# Reading a minibinder's interface with C-factor

The starting design is an 85-residue minibinder that lays three strands and a helix against C-factor from Elliptochloris bilobata. All structures and binding effects here are computed predictions, not experimental findings.

Target sequence: MAASQRLVTLTLDTSDEQSIKEAASKLEQTHPEGIDYLINVAGTADEKFQPALETDGADYIRVLTVNTVGPFLMIKAFVPLLRKKQTRTVVNVSSVDGSIATNRSGQYGEQAGMQLAYSCSKAALNMQTSVLANALKAEDFTVISMCPGWVQTAMGQRAADEGSQPELSVAESTAKQLALIRRLTPADSGKFFSAAEDKELPH

Starting binder: MRKNNVRINLLERPEDEDDEDSKERERVIEVRDEDGEVVAVVVIAVKRYRDGETVWILVMPTGEPDPEELQEEVEEALEELEEEL

Predicted structure:
């Protein structure tokens, strides 16, 4: 290679399976030794932070496509590259908003009835994580989902309102996420974590 | 529809992680667009062993970073960290 690059970028659309396959093929050509980790970070939210019954059906489908189907298509395309290494670790960035137990707990009050598409998509992602963890267990894969915390991003700001703001800077959350990822073992496969609190969350 | 980019760590994690003979440094950098808005945050960790090193790069996009600028800033930060070790 002309330069020793430690970061390479690939363009793909996580809603377009063919584009994902093409990106995986390109990566295999340049990195035939495979990859250690796949970290699915991309996500979207409901068009508006709004009550569940105001959810538009097309918006619901869009959010599920990005947050649930996209990570699956990524995993499907990149598992052959992960198999070439021993680490075999997949991390799905999810949310505590996908926890059914937390939603039912009462701790979020009236906000527990908001952003239906987002919450459902992350609950589905958590179930998908569990299913794939079981499906890949014999091959010593580690497949987990992880809530980054309430982060000062455009998405995190959408839940902010009068007197309530996101608690973590992006820098703080990203460092906590890396720390958690670096300590994962196969015994963790299937689990759902809070990076912010460094602990397992209920599904 | 919003285009989604996936960040792939390109450096291998060594099987032999022995803290007794290793040094580690980490750095957080902010990548900004032309208007000065943060479009990505990168955490870089370098762990040096007697016979090599492991590099971790975790990219959290907060906007749409320009890929070439992202790559340049990460490579500069890596070089600085490696000089500190």
């Amino acid at each position: 290679m002309a330069a020793s690059q430690r970061l390479v970028t690939l363009t793909l659309d996580t809603s377009d399976e063919q584009s994902i396959k093409e990106a995986a093929s390109k990566l295999e050509q340049t990195h035939p030794e495979g990859i250690d980790y796949l970290i699915n970070v991309a996500g979207t939210a409901d068009e508006k932070f709004q009550p569940a019954l105001e959810t538009d059906g097309a918006d619901y489908i869009r959010v599920l496509t990005v947050n649930t189907v996209g990570p699956f298509l990524m995993i499907k395309a990149f598992v052959p590259l992960l198999r070439k290494k021993q680490t075999r670790t997949v991390v799905n960035v999810s949310s505590v908003d996908g926890s059914i137990a937390t939603n039912r707990s009462g701790q979020y009050g009236e906000q527990a009835g908001m952003q239906l598409a987002y919450s459902c998509s992350k609950a589905a992602l958590n179930m998908q994580t569990s299913v794939l963890a079981n499906a890949l267990k014999a091959e010593d894969f580690t497949v987990i989902s992880m809530c980054p915390g309430w982060v000062q991003t455009a998405m995190g700001q959408r839940a902010a309102d009068e007197g309530s703001q996101p608690e973590l800077s992006v820098a703080e959350s990203t460092a906590k996420q890396l720390a958690l990822i670096r300590r994962l073992t196969p015994a963790d496969s299937g689990k759902f974590f809070s990076a912010a609190e460094d602990k397992e969350l209920p599904h | 529809m919003r285009k989604n980019n996936v960040r792939i760590n390109l450096l291998e994690r060594p099987e032999d992680e022995d803290d007794e003979d290793s040094k580690e440094r980490e750095r957080v950098i902010e990548v900004r667009d032309e208007d000065g808005e943060v479009v990505a945050v990168v955490v870089i960790a370098v762990k040096r062993y007697r016979d090599g090193e492991t590099v971790w790069i975790l990219v959290m996009p907060t906007g749409e970073p320009d890929p070439e600028e992202l790559q340049e800033e990460v490579e500069e930060a890596l070089e600085e960290l490696e000089e500190e070790l």

The binder's strands cover a target helix. Binder Val28, Val41, Val43, Trp56, Leu58 and Met60 meet a largely nonpolar face that includes target Val170, Ala171, Thr174 and Leu178. The binder's helix follows the target loop from Gln5 to Thr9. Salt bridges join binder Glu24 to target Arg182, and binder Glu53 and Glu82 to target Arg6.

Each step mutates the baseline, meaning the best binder so far.

## Step 1: V43A

Is the V43A variant a stronger or weaker binder than the starting design?

Prediction: Stronger. In the binder's second strand, Val43 rests against target Thr174, Ala175 and Leu178. Alanine keeps Thr174 and Leu178, while binder Val41 gains Thr174 and binder Glu26 forms a salt bridge with target Arg182. Binder Gln71 loses its packing against target Leu7. The smaller side chain may let the sheet settle more closely onto the helix. V43A is carried forward.

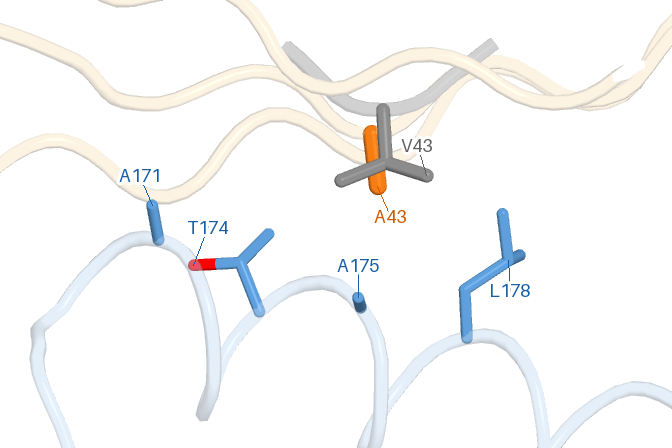
V43A beside target Thr174, Ala175 and Leu178, with the old side chain in gray, the new one in orange and target residues in blue. Each close-up shows one of several predicted models, with close polar atoms joined by dashes; some don't hold up in repeat predictions, and the text doesn't count them.

## Step 2: V42T and I57W

Where does the V42T, I57W variant land relative to the baseline?

Prediction: Far below it. Binder Val42, in the second strand, only grazes target Thr174, while Ile57, in the third, lies against target Arg6. The variant cannot be placed reliably on the target. Tryptophan might crowd the Arg6 loop, or polar threonine might unsettle the sheet, but their effects cannot be separated. Both are dropped.

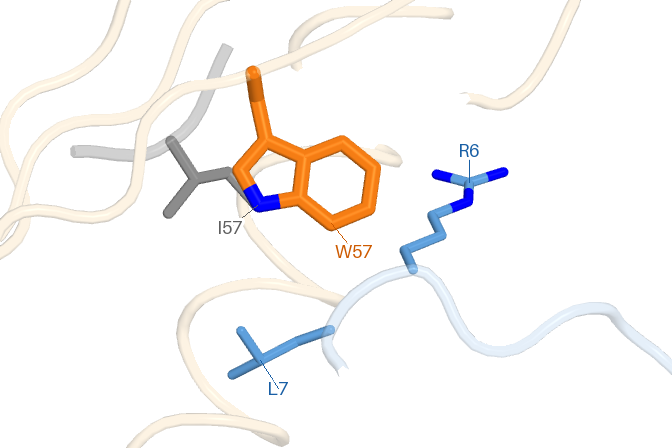
I57W with target Arg6 and Leu7.

## Step 3: L78V

Does the L78V variant still hold onto the target as well as before?

Prediction: Yes, and even better. Leucine and valine both contact target Arg6 from the binder's helix, and binder Gln71 now regains its packing against target Leu7. A shorter side chain may seat the helix more comfortably along the loop. L78V joins the baseline.

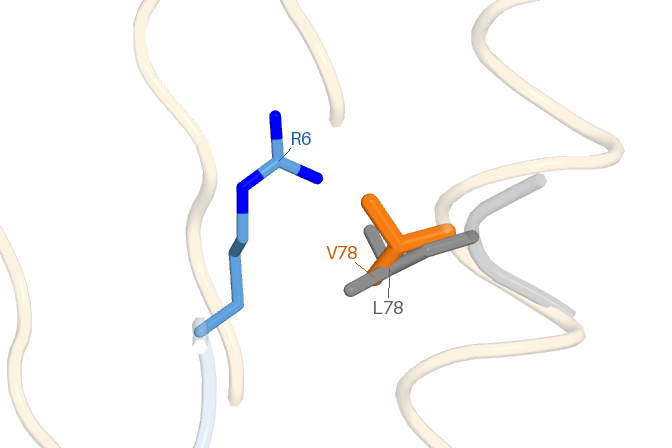
L78V next to target Arg6.

## Step 4: M1K and V28G

Would M1K with V28G make the binder better?

Prediction: Probably not; it looks far worse. Neither methionine nor lysine makes a lasting contact from the binder's first position. Val28, in the first strand, covers target Ala171 and Ala175, and glycine gives that up. Lost nonpolar packing and a floppier strand are plausible causes, though V28G is not tested alone. Neither mutation is kept.

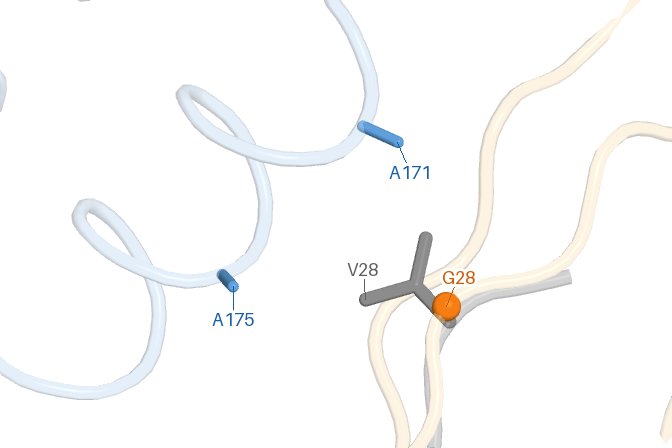
V28G with target Ala171 and Ala175.

## Step 5: E30V and A43W

Is the E30V, A43W variant stronger or weaker than the baseline?

Prediction: Much weaker. Binder Glu30, in the first strand, has no consistent target partner, whereas Ala43 faces target Thr174 and Leu178. No trustworthy bound arrangement emerges for the variant. Since alanine outranks valine here, tryptophan probably does not fit, although E30V may contribute. The baseline stands.

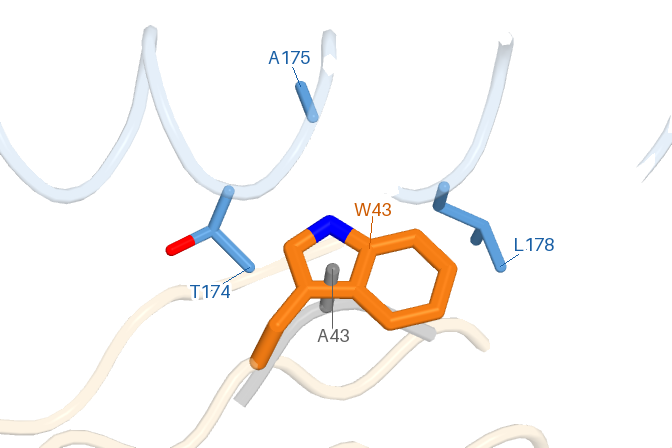
A43W with target Thr174, Ala175 and Leu178.

## Step 6: E24D and V41S

Where do E24D and V41S put the design relative to the baseline?

Prediction: Below it. In the first strand, Asp24 preserves the salt bridge to target Arg182. In the second, binder Val41 touches target Val170, Ala171 and Thr174; serine keeps Val170 and hydrogen-bonds to Thr174, but loses Ala171. Binder Val6 also leaves target Leu12. The hydrogen bond may not repay the lost nonpolar contact, though the shorter aspartate could matter too. Both are set aside.

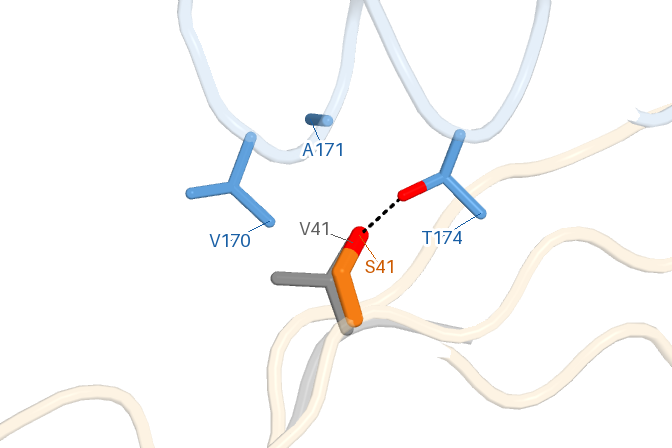
V41S among target Val170, Ala171 and Thr174.

## Step 7: V41L

With V41L, does the binder hold on as well as before?

Prediction: No, it holds on less well. Leucine reaches target Val170 and Thr174 but, like serine, misses Ala171. Binder Pro61 gains contact with the target's own Val41, while binder Leu58 loses target Thr174. Being nonpolar is apparently not enough: valine's compact, strand-friendly shape seems to suit this spot. Valine stays.

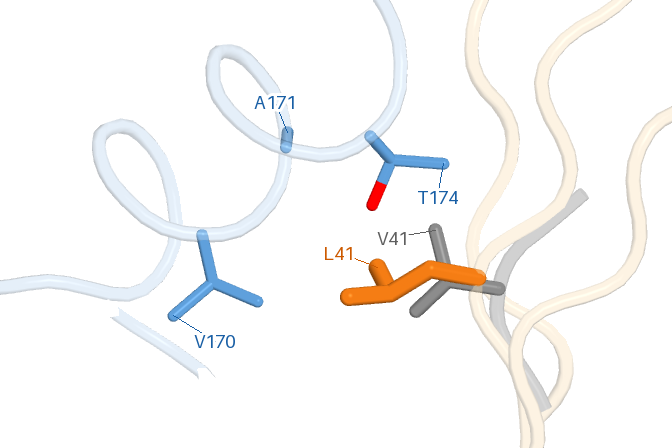
V41L among target Val170, Ala171 and Thr174.

## Step 8: A45G and E75D

Would A45G and E75D improve the binder?

Prediction: Probably not; it looks worse. Second-strand Ala45 brushes target Leu178 and Arg182, and glycine brushes only Leu178. In the binder's helix, Glu75 skims target Ser4 through Leu7, whereas aspartate settles against Ser4. Binder Gln71 loses both its packing and its backbone hydrogen bond with target Leu7. Either a shifted helix or a more flexible strand could be responsible. Neither mutation is retained.

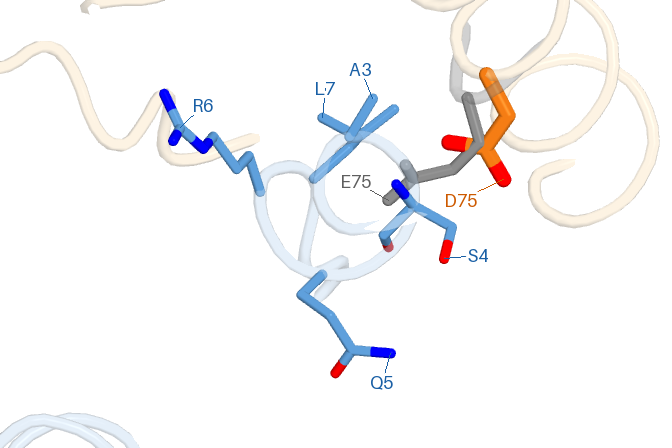
E75D along the target stretch from Ala3 to Leu7.

## Step 9: R2K

Does R2K give a stronger or weaker binder?

Prediction: Neither; it is about on par with the baseline. Arginine and lysine both make only glancing contact with target Asp13 from this binder loop. The charge is conserved at a peripheral site, which may explain the indifference. Arg2 remains.

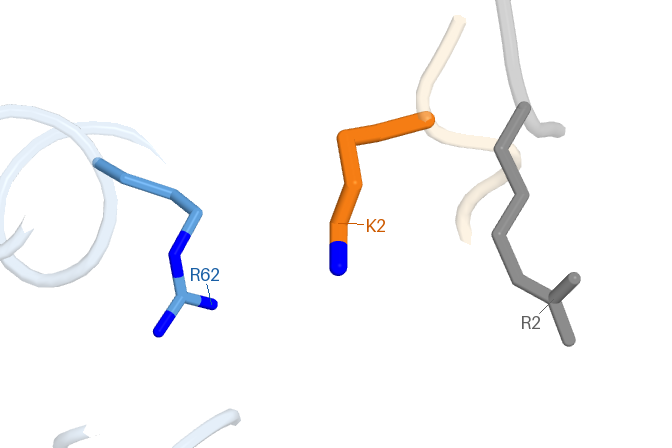
R2K shown with target Arg62.

## Step 10: R13K and W56E

Where does the R13K, W56E variant rank against the baseline?

Prediction: Far below it. Binder loop residue Arg13 leans on target Thr87, and third-strand Trp56 spans target Tyr37, Leu178 and Arg182. The variant's placement is too uncertain to read new contacts. Trading a broad aromatic ring for a charge beside Leu178 seems the likelier cause, but R13K is not ruled out. Both are discarded.

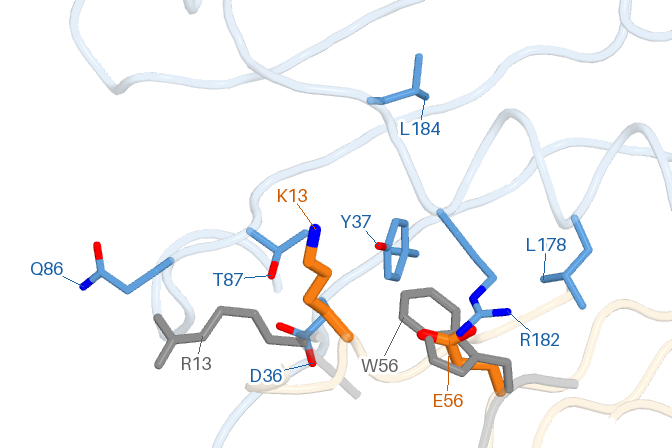
R13K and W56E with target residues including Tyr37, Thr87, Leu178 and Arg182.

## Step 11: E26L and Q71E

Does the E26L, Q71E variant keep its grip on the target?

Prediction: Yes, about as well as before. In the first strand, Leu26 gives up the salt bridge to target Arg182 and only grazes Leu178. In the helix, Glu71 still lies against target Leu7, but trades the hydrogen bond there for packing and hydrogen bonds with Thr9. Binder Val59 also gains target Leu7. Gains and losses may cancel, and the baseline is unchanged.

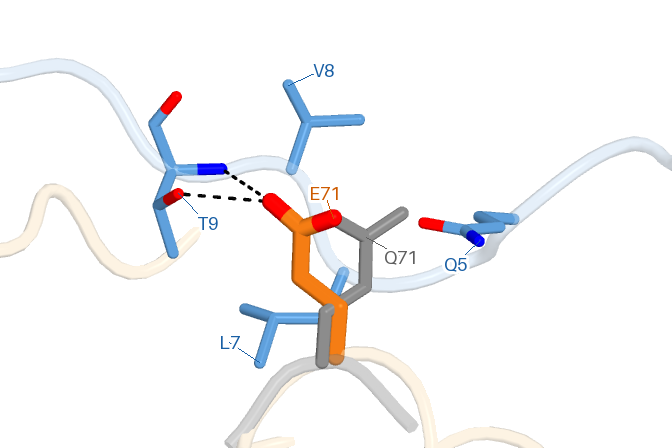
Q71E with target Gln5, Leu7, Val8 and Thr9.

## Step 12: R7Y and L11W

Would R7Y and L11W make a better binder?

Prediction: Probably, yes. Both binder loop positions keep their partners: Tyr7 lies against target Thr9, and Trp11 against target Tyr37. Binder Gln71 also picks up Thr9. Aromatic rings may cover these patches more fully, though the credit belongs to the pair. Both enter the baseline.

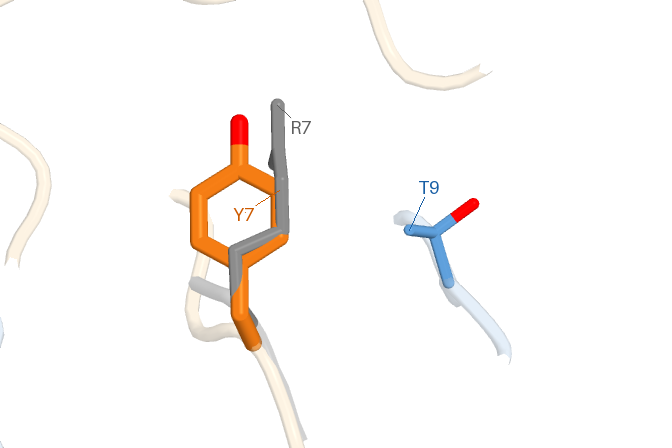
R7Y beside target Thr9.

## Step 13: M1Y

Is the M1Y variant a stronger or weaker binder than the baseline?

Prediction: Weaker. At the binder's tip, Met1 faintly touches target Arg62, while tyrosine faintly touches target Thr44. Binder Gln71 loses its contact with target Thr9. These small changes do not clearly explain the drop. Met1 stays.

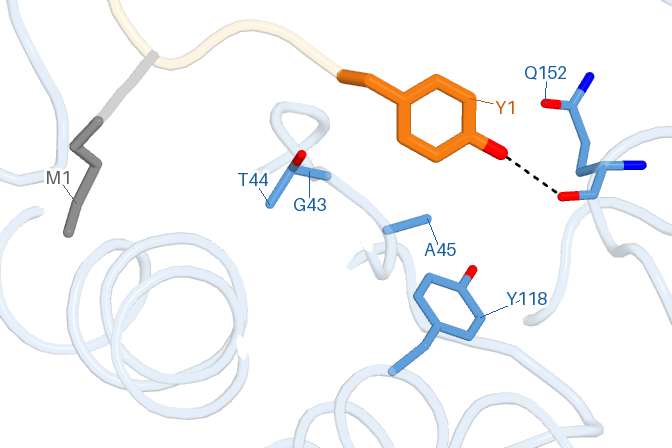
M1Y near target Thr44, Tyr118 and Gln152, with the old binder overlaid on the new pose.

## Step 14: A45I

Where does A45I land relative to the baseline?

Prediction: On par. Binder Ala45 now contacts target Arg182, and isoleucine adds Leu178. Binder Asn5 gains a hydrogen bond to target Thr11. However, Arg182 loses its salt bridge with binder Glu26 and has the like charge of binder Lys47 nearby, while binder Val28 loses target Ala175. The extra packing appears to be offset, and alanine is retained.

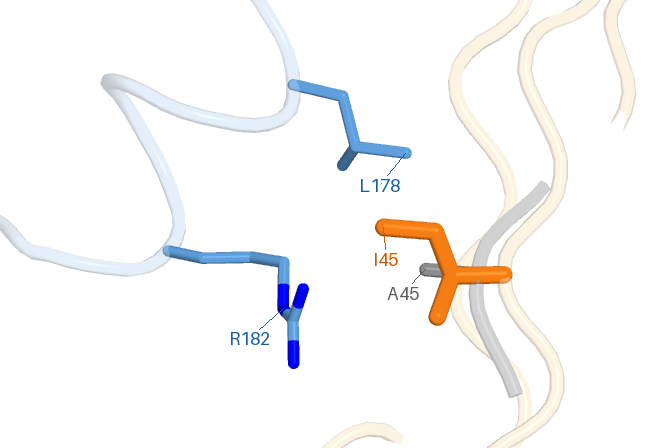
A45I with target Leu178 and Arg182.

## Step 15: E15D

Does the E15D variant hold onto the target as well as the baseline?

Prediction: Yes, about as well. Neither acid has a persistent target contact from this binder loop, so shortening the side chain probably matters little. E15D is not carried forward.

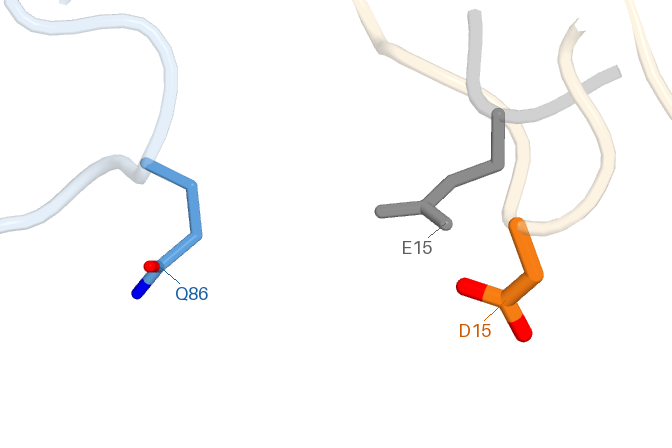
E15D shown with target Gln86.

## The resulting design

The best design in the series carries R7Y, L11W, V43A and L78V. It is predicted to bind far better than the start, with a confidently modelled interface.

Final binder: MRKNNVYINLWERPEDEDDEDSKERERVIEVRDEDGEVVAVVAIAVKRYRDGETVWILVMPTGEPDPEELQEEVEEAVEELEEEL

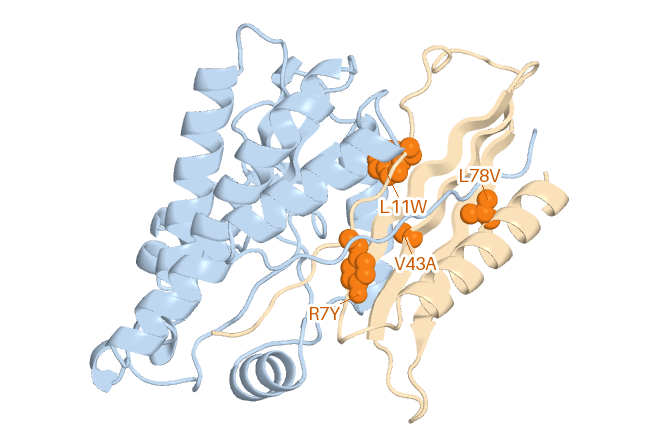
The whole final complex, with the target in pale blue, the binder in pale orange and side chains that differ from the start as orange spheres.

## What does this target want from a binder?

The predictions favor a closely fitted nonpolar sheet over the target helix from Val170 to Arg182. On the binder, that means valine at 28 and 41, small alanine at 43, and the larger Trp56, Leu58 and Met60 alongside. Binder Glu24 and Glu26 pair with target Arg182.

Along the target's Arg6 to Thr9 loop, the favored binder offers acidic Glu53 and Glu82, hydrogen-bonding Gln71 and Glu75, and nonpolar Ile57. Valine is preferred to leucine at binder position 78, and aromatics at 7 and 11 help as a pair.

The predictions argue against leucine at binder position 41 and tyrosine at 1. With less certainty, because the mutations come in pairs, they also discourage glycine in the contacting strands, tryptophan at 43 or 57, serine at 41, glutamate at 56 and aspartate at 75.